# Designing a nanobody against FlgN

The target is the flagellar protein FlgN from Pseudomonas.

Target sequence: MASEYSLTDVLERLYQNQLALEAAVMERTLWAEQQNALEVGENVRGALHTIGENAGHIKQGLARLGGADLT

Starting nanobody, numbered sequentially along the chain: DVQLVESGGGLVQPGGSLRLSCAASGRSISVYTMGWFRQAPGKEREFVVAITYDGKTEDAVSLEGRFTISRDNAKNTVYLQINSLRPEDTAVYYCASVLLAHQESPQDEDEYDYWGQGTLVTVSS

Backbone model:
Amino acid sequence: MASEYSLTDVLERLYQNQLALEAAVMERTLWAEQQNALEVGENVRGALHTIGENAGHIKQGLARLGGADLT
Amino acid sequence: DVQLVESGGGLVQPGGSLRLSCAASGRSISVYTMGWFRQAPGKEREFVVAITYDGKTEDAVSLEGRFTISRDNAKNTVYLQINSLRPEDTAVYYCASVLLAHQESPQDEDEYDYWGQGTLVTVSS
Repeated sequence: MASEYSLTDVLERLYQNQLALEAAVMERTLWAEQQNALEVGENVRGALHTIGENAGHIKQGLARLGGADLT
Repeated sequence: DVQLVESGGGLVQPGGSLRLSCAASGRSISVYTMGWFRQAPGKEREFVVAITYDGKTEDAVSLEGRFTISRDNAKNTVYLQINSLRPEDTAVYYCASVLLAHQESPQDEDEYDYWGQGTLVTVSS
């Protein structure tokens, strides 16, 4: 496990913050779609798609930071 | 933040049925794709079945439809119904979740951000 306040620890926490914000936005967006605001839903999903694509790179980078400690 | 706890595993006879539960806490599962994976001793973890936020399901074709996933958003719980159990179904079963926006392939375990500790299913002969 990364030591507290290390660069790796901070980046992991930032990634978790991103996940929490995305979940909060999607929960609100699903509610809006239930109120027939379908265009809002499509726009939000489009914006979040870019974030989702970058999540793969972020997760791989975090794994490499943890793995580098093992080399 | 999101915690997943599987339960319902145990010893069952071949041909029997078993229902596993995955209780989520910390966040509503309504915005997540939920999936079940399993890992038999000495083997790689493999995909079993997933359900998206809107109720669509995708299952591993090799499992011949014997595994059914359902979700109950009011109870914040996902279920796995396993029918016609075979000895090769012996494994630790894991519940996992990923935000809808991150999902490219629900069969890819690397897509999932949160994992439970697993529950053991043993099918005796």

Every structure and binding outcome here comes from prediction, with nothing measured.

## Candidate 1

What happens when the binder's tyrosine 53 changes to isoleucine and tyrosine 114 to arginine?

Result: The candidate ranks worse than the starting design, which remains the running best. Neither has a reliable placement on the target, so contacts cannot explain the effect of these CDR2 and CDR3 mutations.

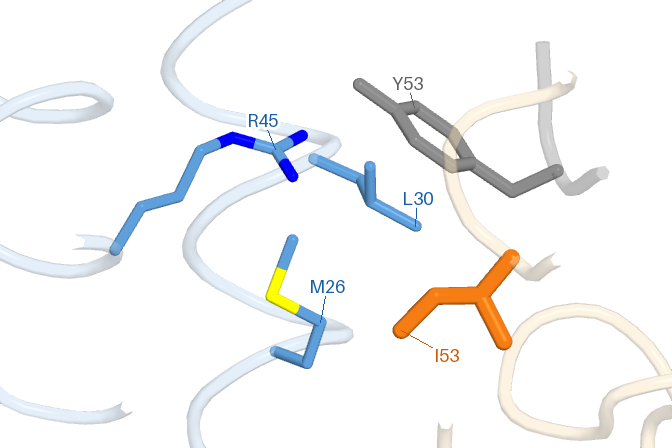
Tyrosine 53 (gray, old) to isoleucine (orange, new), with target Met26, Leu30 and Arg45 in blue. Throughout, dashed lines are the polar contacts of just the one model drawn; only those that persist from model to model count as bonds in the text.

## Candidate 2

How does tyrosine 112 to glutamate, in CDR3, fare?

Result: Predicted binding is about the same, and the mutation is dropped. Trading the aromatic ring for a negative charge leaves the binder's placement uncertain.

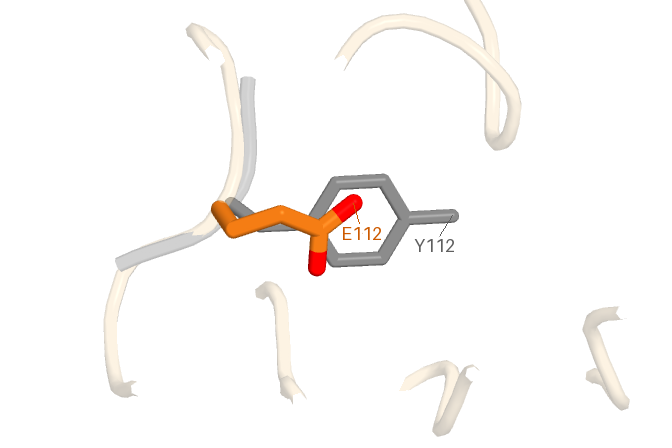
Tyrosine 112 to glutamate, with no target residue nearby.

## Candidate 3

What follows from alanine 101 to tryptophan in CDR3?

Result: This is expected to be a stronger binder and becomes the running best. A defined interface appears, where Trp101 hydrogen-bonds to target Glu22 and packs against Glu22, Met26 and Leu48. Unlike alanine's methyl, the indole offers both a broad nonpolar face and an NH donor, which probably suits this mixed helical surface.

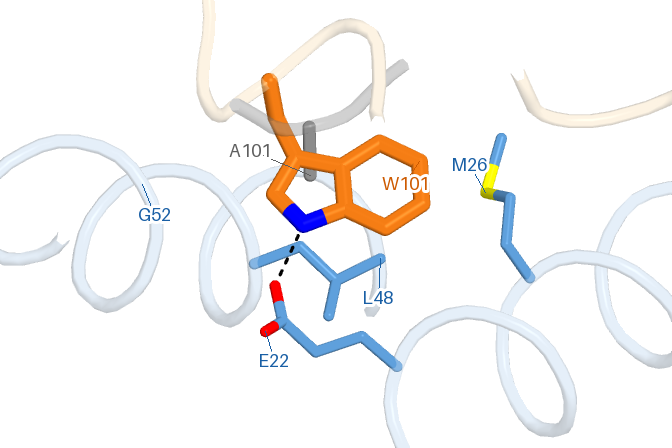
Alanine 101 to tryptophan, with target Glu22, Met26, Leu48 and Gly52.

## Candidate 4

What about serine 28 to alanine in CDR1, with tryptophan 101 to leucine?

Result: Predicted binding is weaker. Ser28 only grazes target Glu27, so losing the indole more likely explains why the placement becomes uncertain. Leucine is hydrophobic but smaller, and its side chain cannot hydrogen-bond.

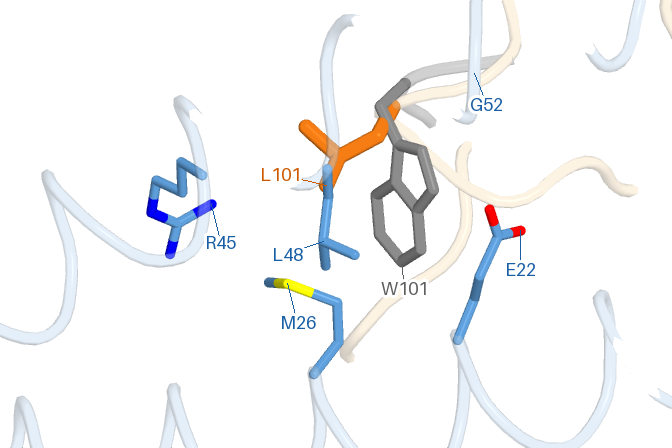
Tryptophan 101 to leucine, with target Glu22, Met26 and Leu48.

## Candidate 5

How do tryptophan 101 to phenylalanine and histidine 102 to threonine compare?

Result: The pair ranks far worse, with no dependable placement. In the running best, His102 hydrogen-bonds to target Glu22 and rests against Tyr15, Glu22 and Ala55. Phenylalanine lacks a donor and threonine is short, so both may lose their hold on Glu22.

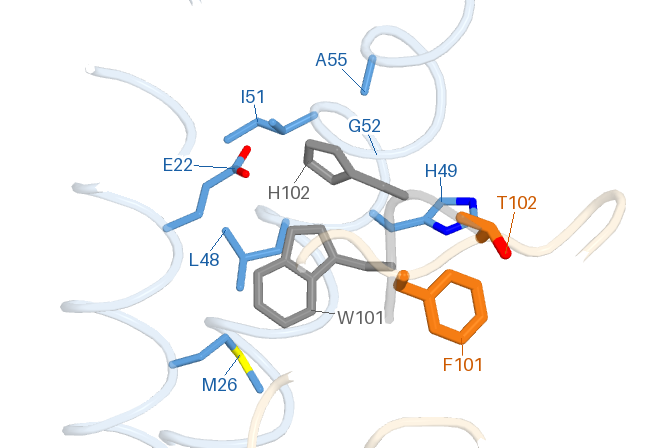
Tryptophan 101 to phenylalanine and histidine 102 to threonine, with target Glu22, Met26 and Ala55.

## Candidate 6

What if tyrosine 53 changes to asparagine and histidine 102 to isoleucine?

Result: The candidate is predicted to bind far worse. It removes the side chains that hydrogen-bond to target Arg45 and Glu22, respectively. Either loss could matter, and keeping Trp101 is not enough to preserve a defined interface.

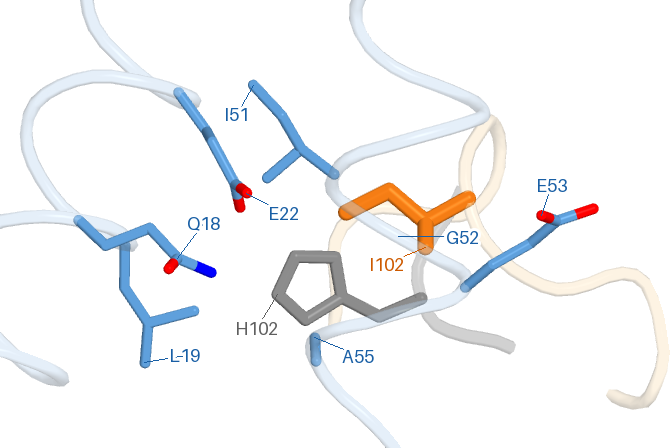
Histidine 102 to isoleucine, with target Leu19, Glu22 and Ala55.

## Candidate 7

What comes of histidine 102 to tyrosine with glutamate 111 to aspartate?

Result: Predicted binding is much weaker, and the placement is unresolved. Glu111 hydrogen-bonds to target Lys59 through backbone, which aspartate could preserve. Suspicion therefore falls on bulky tyrosine fitting poorly beside target Glu22, though neither mutation is tested alone.

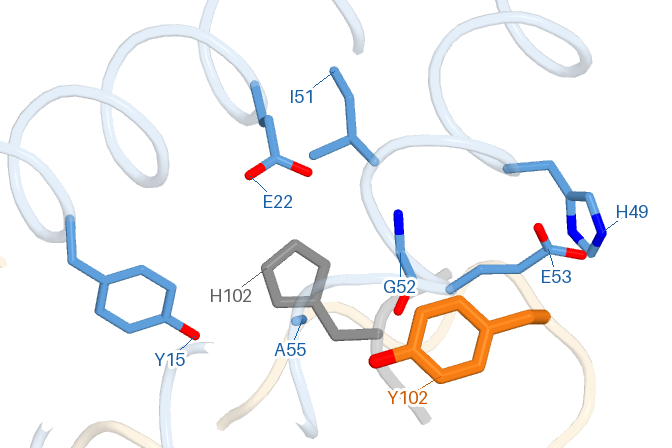
Histidine 102 to tyrosine, overlaid on the earlier pose, with target Tyr15, Glu22 and Ala55.

## Candidate 8

How does the binder respond to tryptophan 101 to alanine and histidine 102 to arginine?

Result: It ranks far worse and has no clear docking position. Arginine could in principle pair with target Glu22, but its charge apparently cannot replace the rings that pack there.

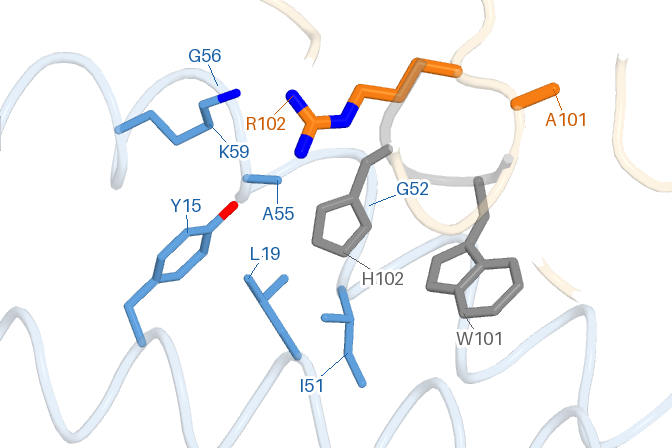
Tryptophan 101 to alanine and histidine 102 to arginine, overlaid on the earlier pose, with target Tyr15, Leu19 and Ala55.

## Candidate 9

What do serine 30 to arginine in CDR1 and glutamine 103 to leucine in CDR3 do?

Result: They are predicted to strengthen binding, and both join the running best. Where Ser30 only brushes target Glu27 and Leu30, the long, positive Arg30 forms a salt bridge with Glu27 and lies against Leu30. Binder Tyr53 also gains packing against target Met26. Position 103 makes no lasting contact before or after, so arginine is the likelier contributor.

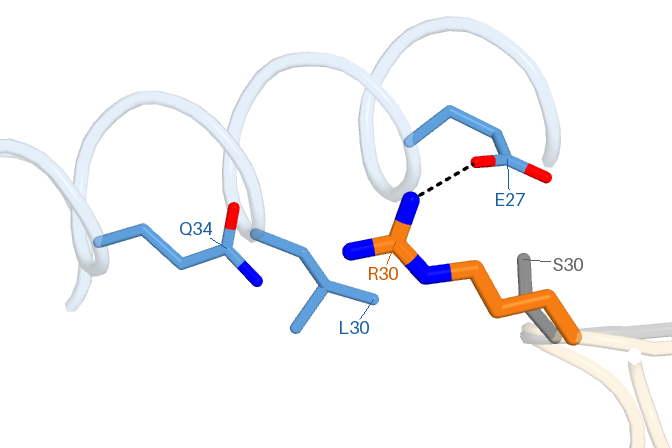
Serine 30 to arginine, with target Glu27, Leu30 and Gln34.

## Candidate 10

What about tyrosine 32 to glycine in CDR1, with tryptophan 101 to phenylalanine?

Result: This is expected to be a much weaker binder, without a reliable placement. Glycine removes the ring touching target Ala23 and may loosen the loop, while phenylalanine cannot reproduce the hydrogen bond to target Glu22.

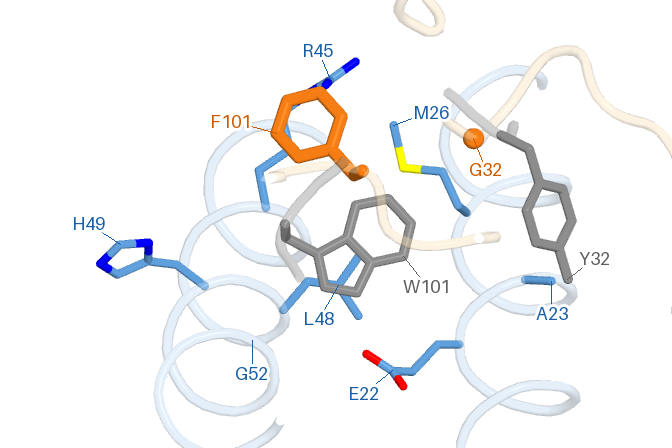
Tyrosine 32 to glycine and tryptophan 101 to phenylalanine, overlaid on the earlier pose, with target Glu22, Ala23 and Met26.

## Candidate 11

How do tyrosine 53 to valine and, in CDR3, leucine 99 to threonine fare?

Result: The candidate ranks worse. Leu99 covers target Leu19, Glu22 and Ala23, whereas the smaller, polar threonine reaches only Glu22. Val53 loses tyrosine's packing against target Met26 and its hydrogen bond to Arg45. Binder Tyr32 and Trp101 also lose contact with target Ala23 and Glu22, respectively. A new salt bridge from binder Asp54 to target Arg45 apparently cannot compensate.

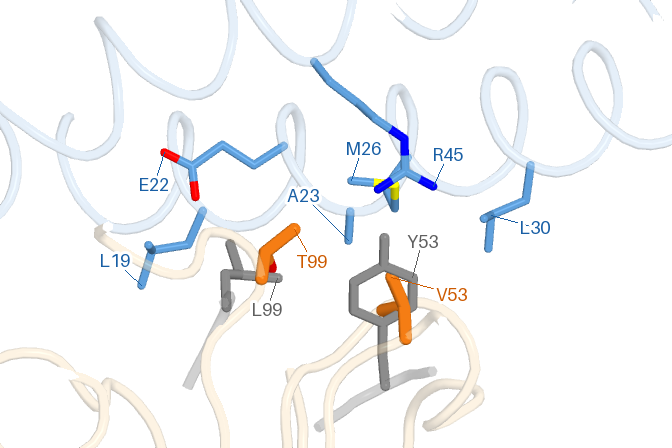
Tyrosine 53 to valine and leucine 99 to threonine, with target Leu19, Glu22, Met26 and Arg45.

## Candidate 12

What follows from arginine 30 to serine and tryptophan 101 to alanine?

Result: These reversions are predicted to weaken binding greatly. They remove the salt bridge to target Glu27 and the indole's contacts, leaving the placement uncertain. Leu103, the only mutation retained, does not sustain the interface alone.

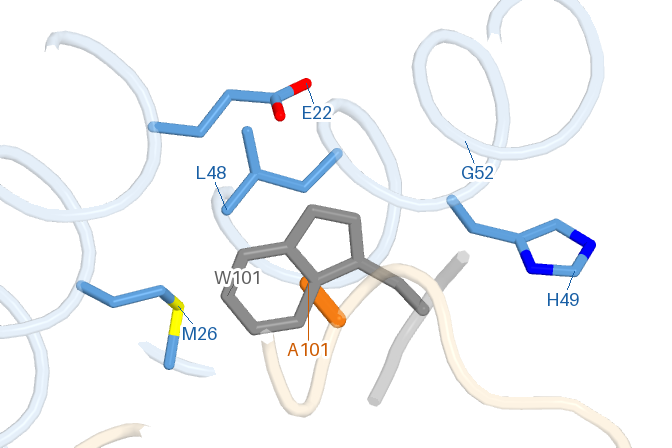
Tryptophan 101 to alanine, with target Glu22, Met26 and Leu48.

## Candidate 13

What happens with glutamate 104 to glutamine and glutamine 107 to alanine, both in CDR3?

Result: The candidate is predicted to bind better and becomes the running best. Neither position touches the target consistently, before or after, although binder Tyr53 gains packing against target Leu30. Altered loop shape or charge may help, but the contacts offer no direct explanation.

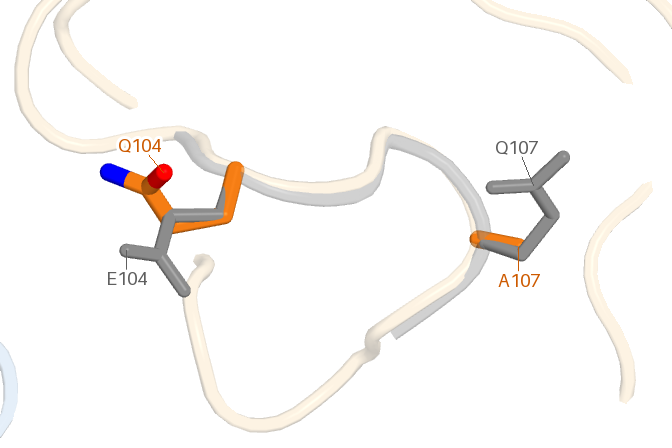
Glutamate 104 to glutamine and glutamine 107 to alanine, with no target residue nearby.

## Candidate 14

What about threonine 52 to serine in CDR2 and serine 105 to asparagine in CDR3?

Result: Predicted binding is weaker. Old and new residues alike lack persistent target contacts, but binder Tyr53 loses its packing against target Leu30, suggesting an indirect effect on loop position.

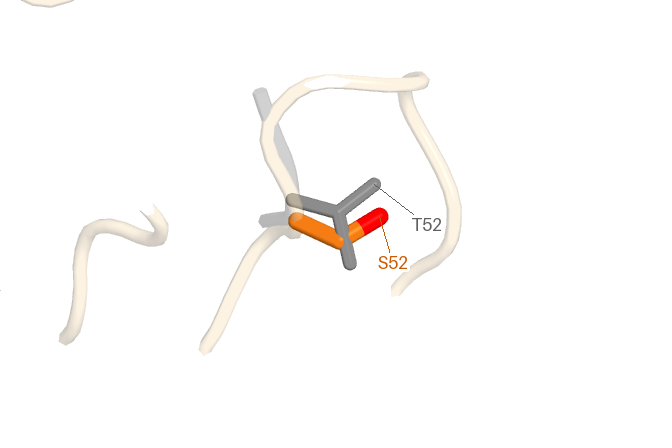
Threonine 52 to serine, with no target residue nearby.

## Candidate 15

How do tryptophan 101 to methionine and aspartate 113 to arginine, both in CDR3, compare?

Result: The pair ranks far worse, and the defined interface disappears. Asp113 forms a salt bridge with target Lys59, hydrogen-bonds to Tyr15 and packs against Tyr15 and Leu19. Arginine may repel that lysine, while methionine lacks tryptophan's flat face and donor.

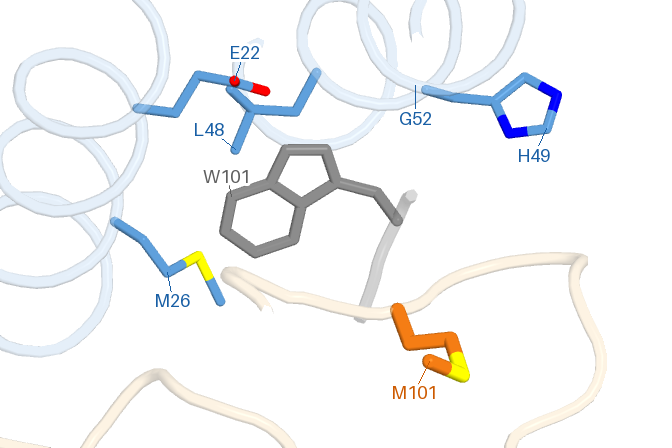
Tryptophan 101 to methionine, overlaid on the earlier pose, with target Glu22, Met26 and Leu48.

## Candidate 16

What comes of tyrosine 53 to leucine with leucine 100 to proline in CDR3?

Result: Predicted binding is stronger, and both mutations are kept. Leu53 only skims target Leu30, giving up tyrosine's packing against Met26 and Leu30 and its hydrogen bond to Arg45. Position 100 has no stable contact in either form, but binder His102 now meets target Gly52. Proline may stiffen CDR3 in a useful shape, although its contribution is not isolated.

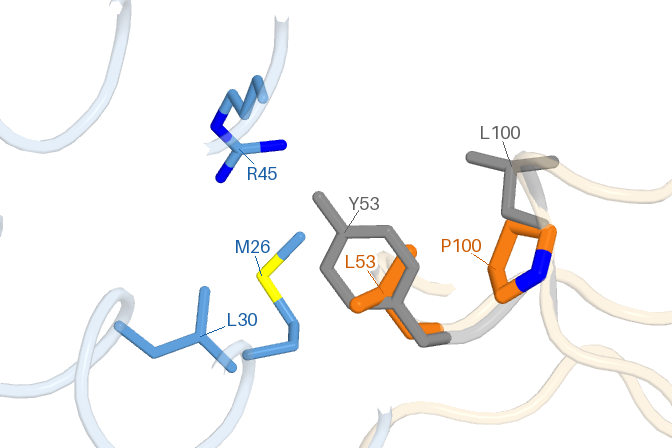
Tyrosine 53 to leucine and leucine 100 to proline, with target Met26, Leu30 and Arg45.

## What the target wants

Candidate 16 is the overall best and ranks far better than the start, with a confidently predicted interface. It carries the new residues Arg30, Leu53, Pro100, Trp101, Leu103, Gln104 and Ala107.

Final sequence: DVQLVESGGGLVQPGGSLRLSCAASGRSIRVYTMGWFRQAPGKEREFVVAITLDGKTEDAVSLEGRFTISRDNAKNTVYLQINSLRPEDTAVYYCASVLPWHLQSPADEDEYDYWGQGTLVTVSS

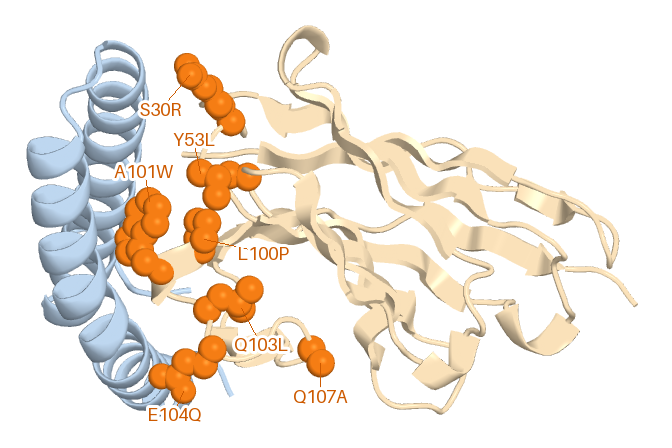
The final complex, with the target pale blue, the binder pale orange and mutated side chains as orange spheres.

The predictions favor a CDR3 that presents hydrogen-bonding rings to target Glu22: Trp101, which also covers Met26 and Leu48, and His102, which reaches Gly52 and Ala55. Hydrophobic Leu99 lies against target Leu19 and Ala23, and acidic Asp113 meets target Tyr15 and Lys59. Binder Asp110 and Glu111 add backbone hydrogen bonds to that lysine, while Tyr114 engages target Gln16 and Leu19.

In CDR1, they favor a long, positive side chain at position 30 facing target Glu27, with binder Val31 and Tyr32 packing around target Ala23. Position 53 need not be aromatic, at least alongside Pro100, and residues without direct contacts can still matter.

The changes to avoid are replacing Trp101 or His102, shrinking Tyr32 or Leu99, and reversing the charge of Asp113. These warnings come from paired mutations, and only the predicted benefit of Trp101 is shown in isolation.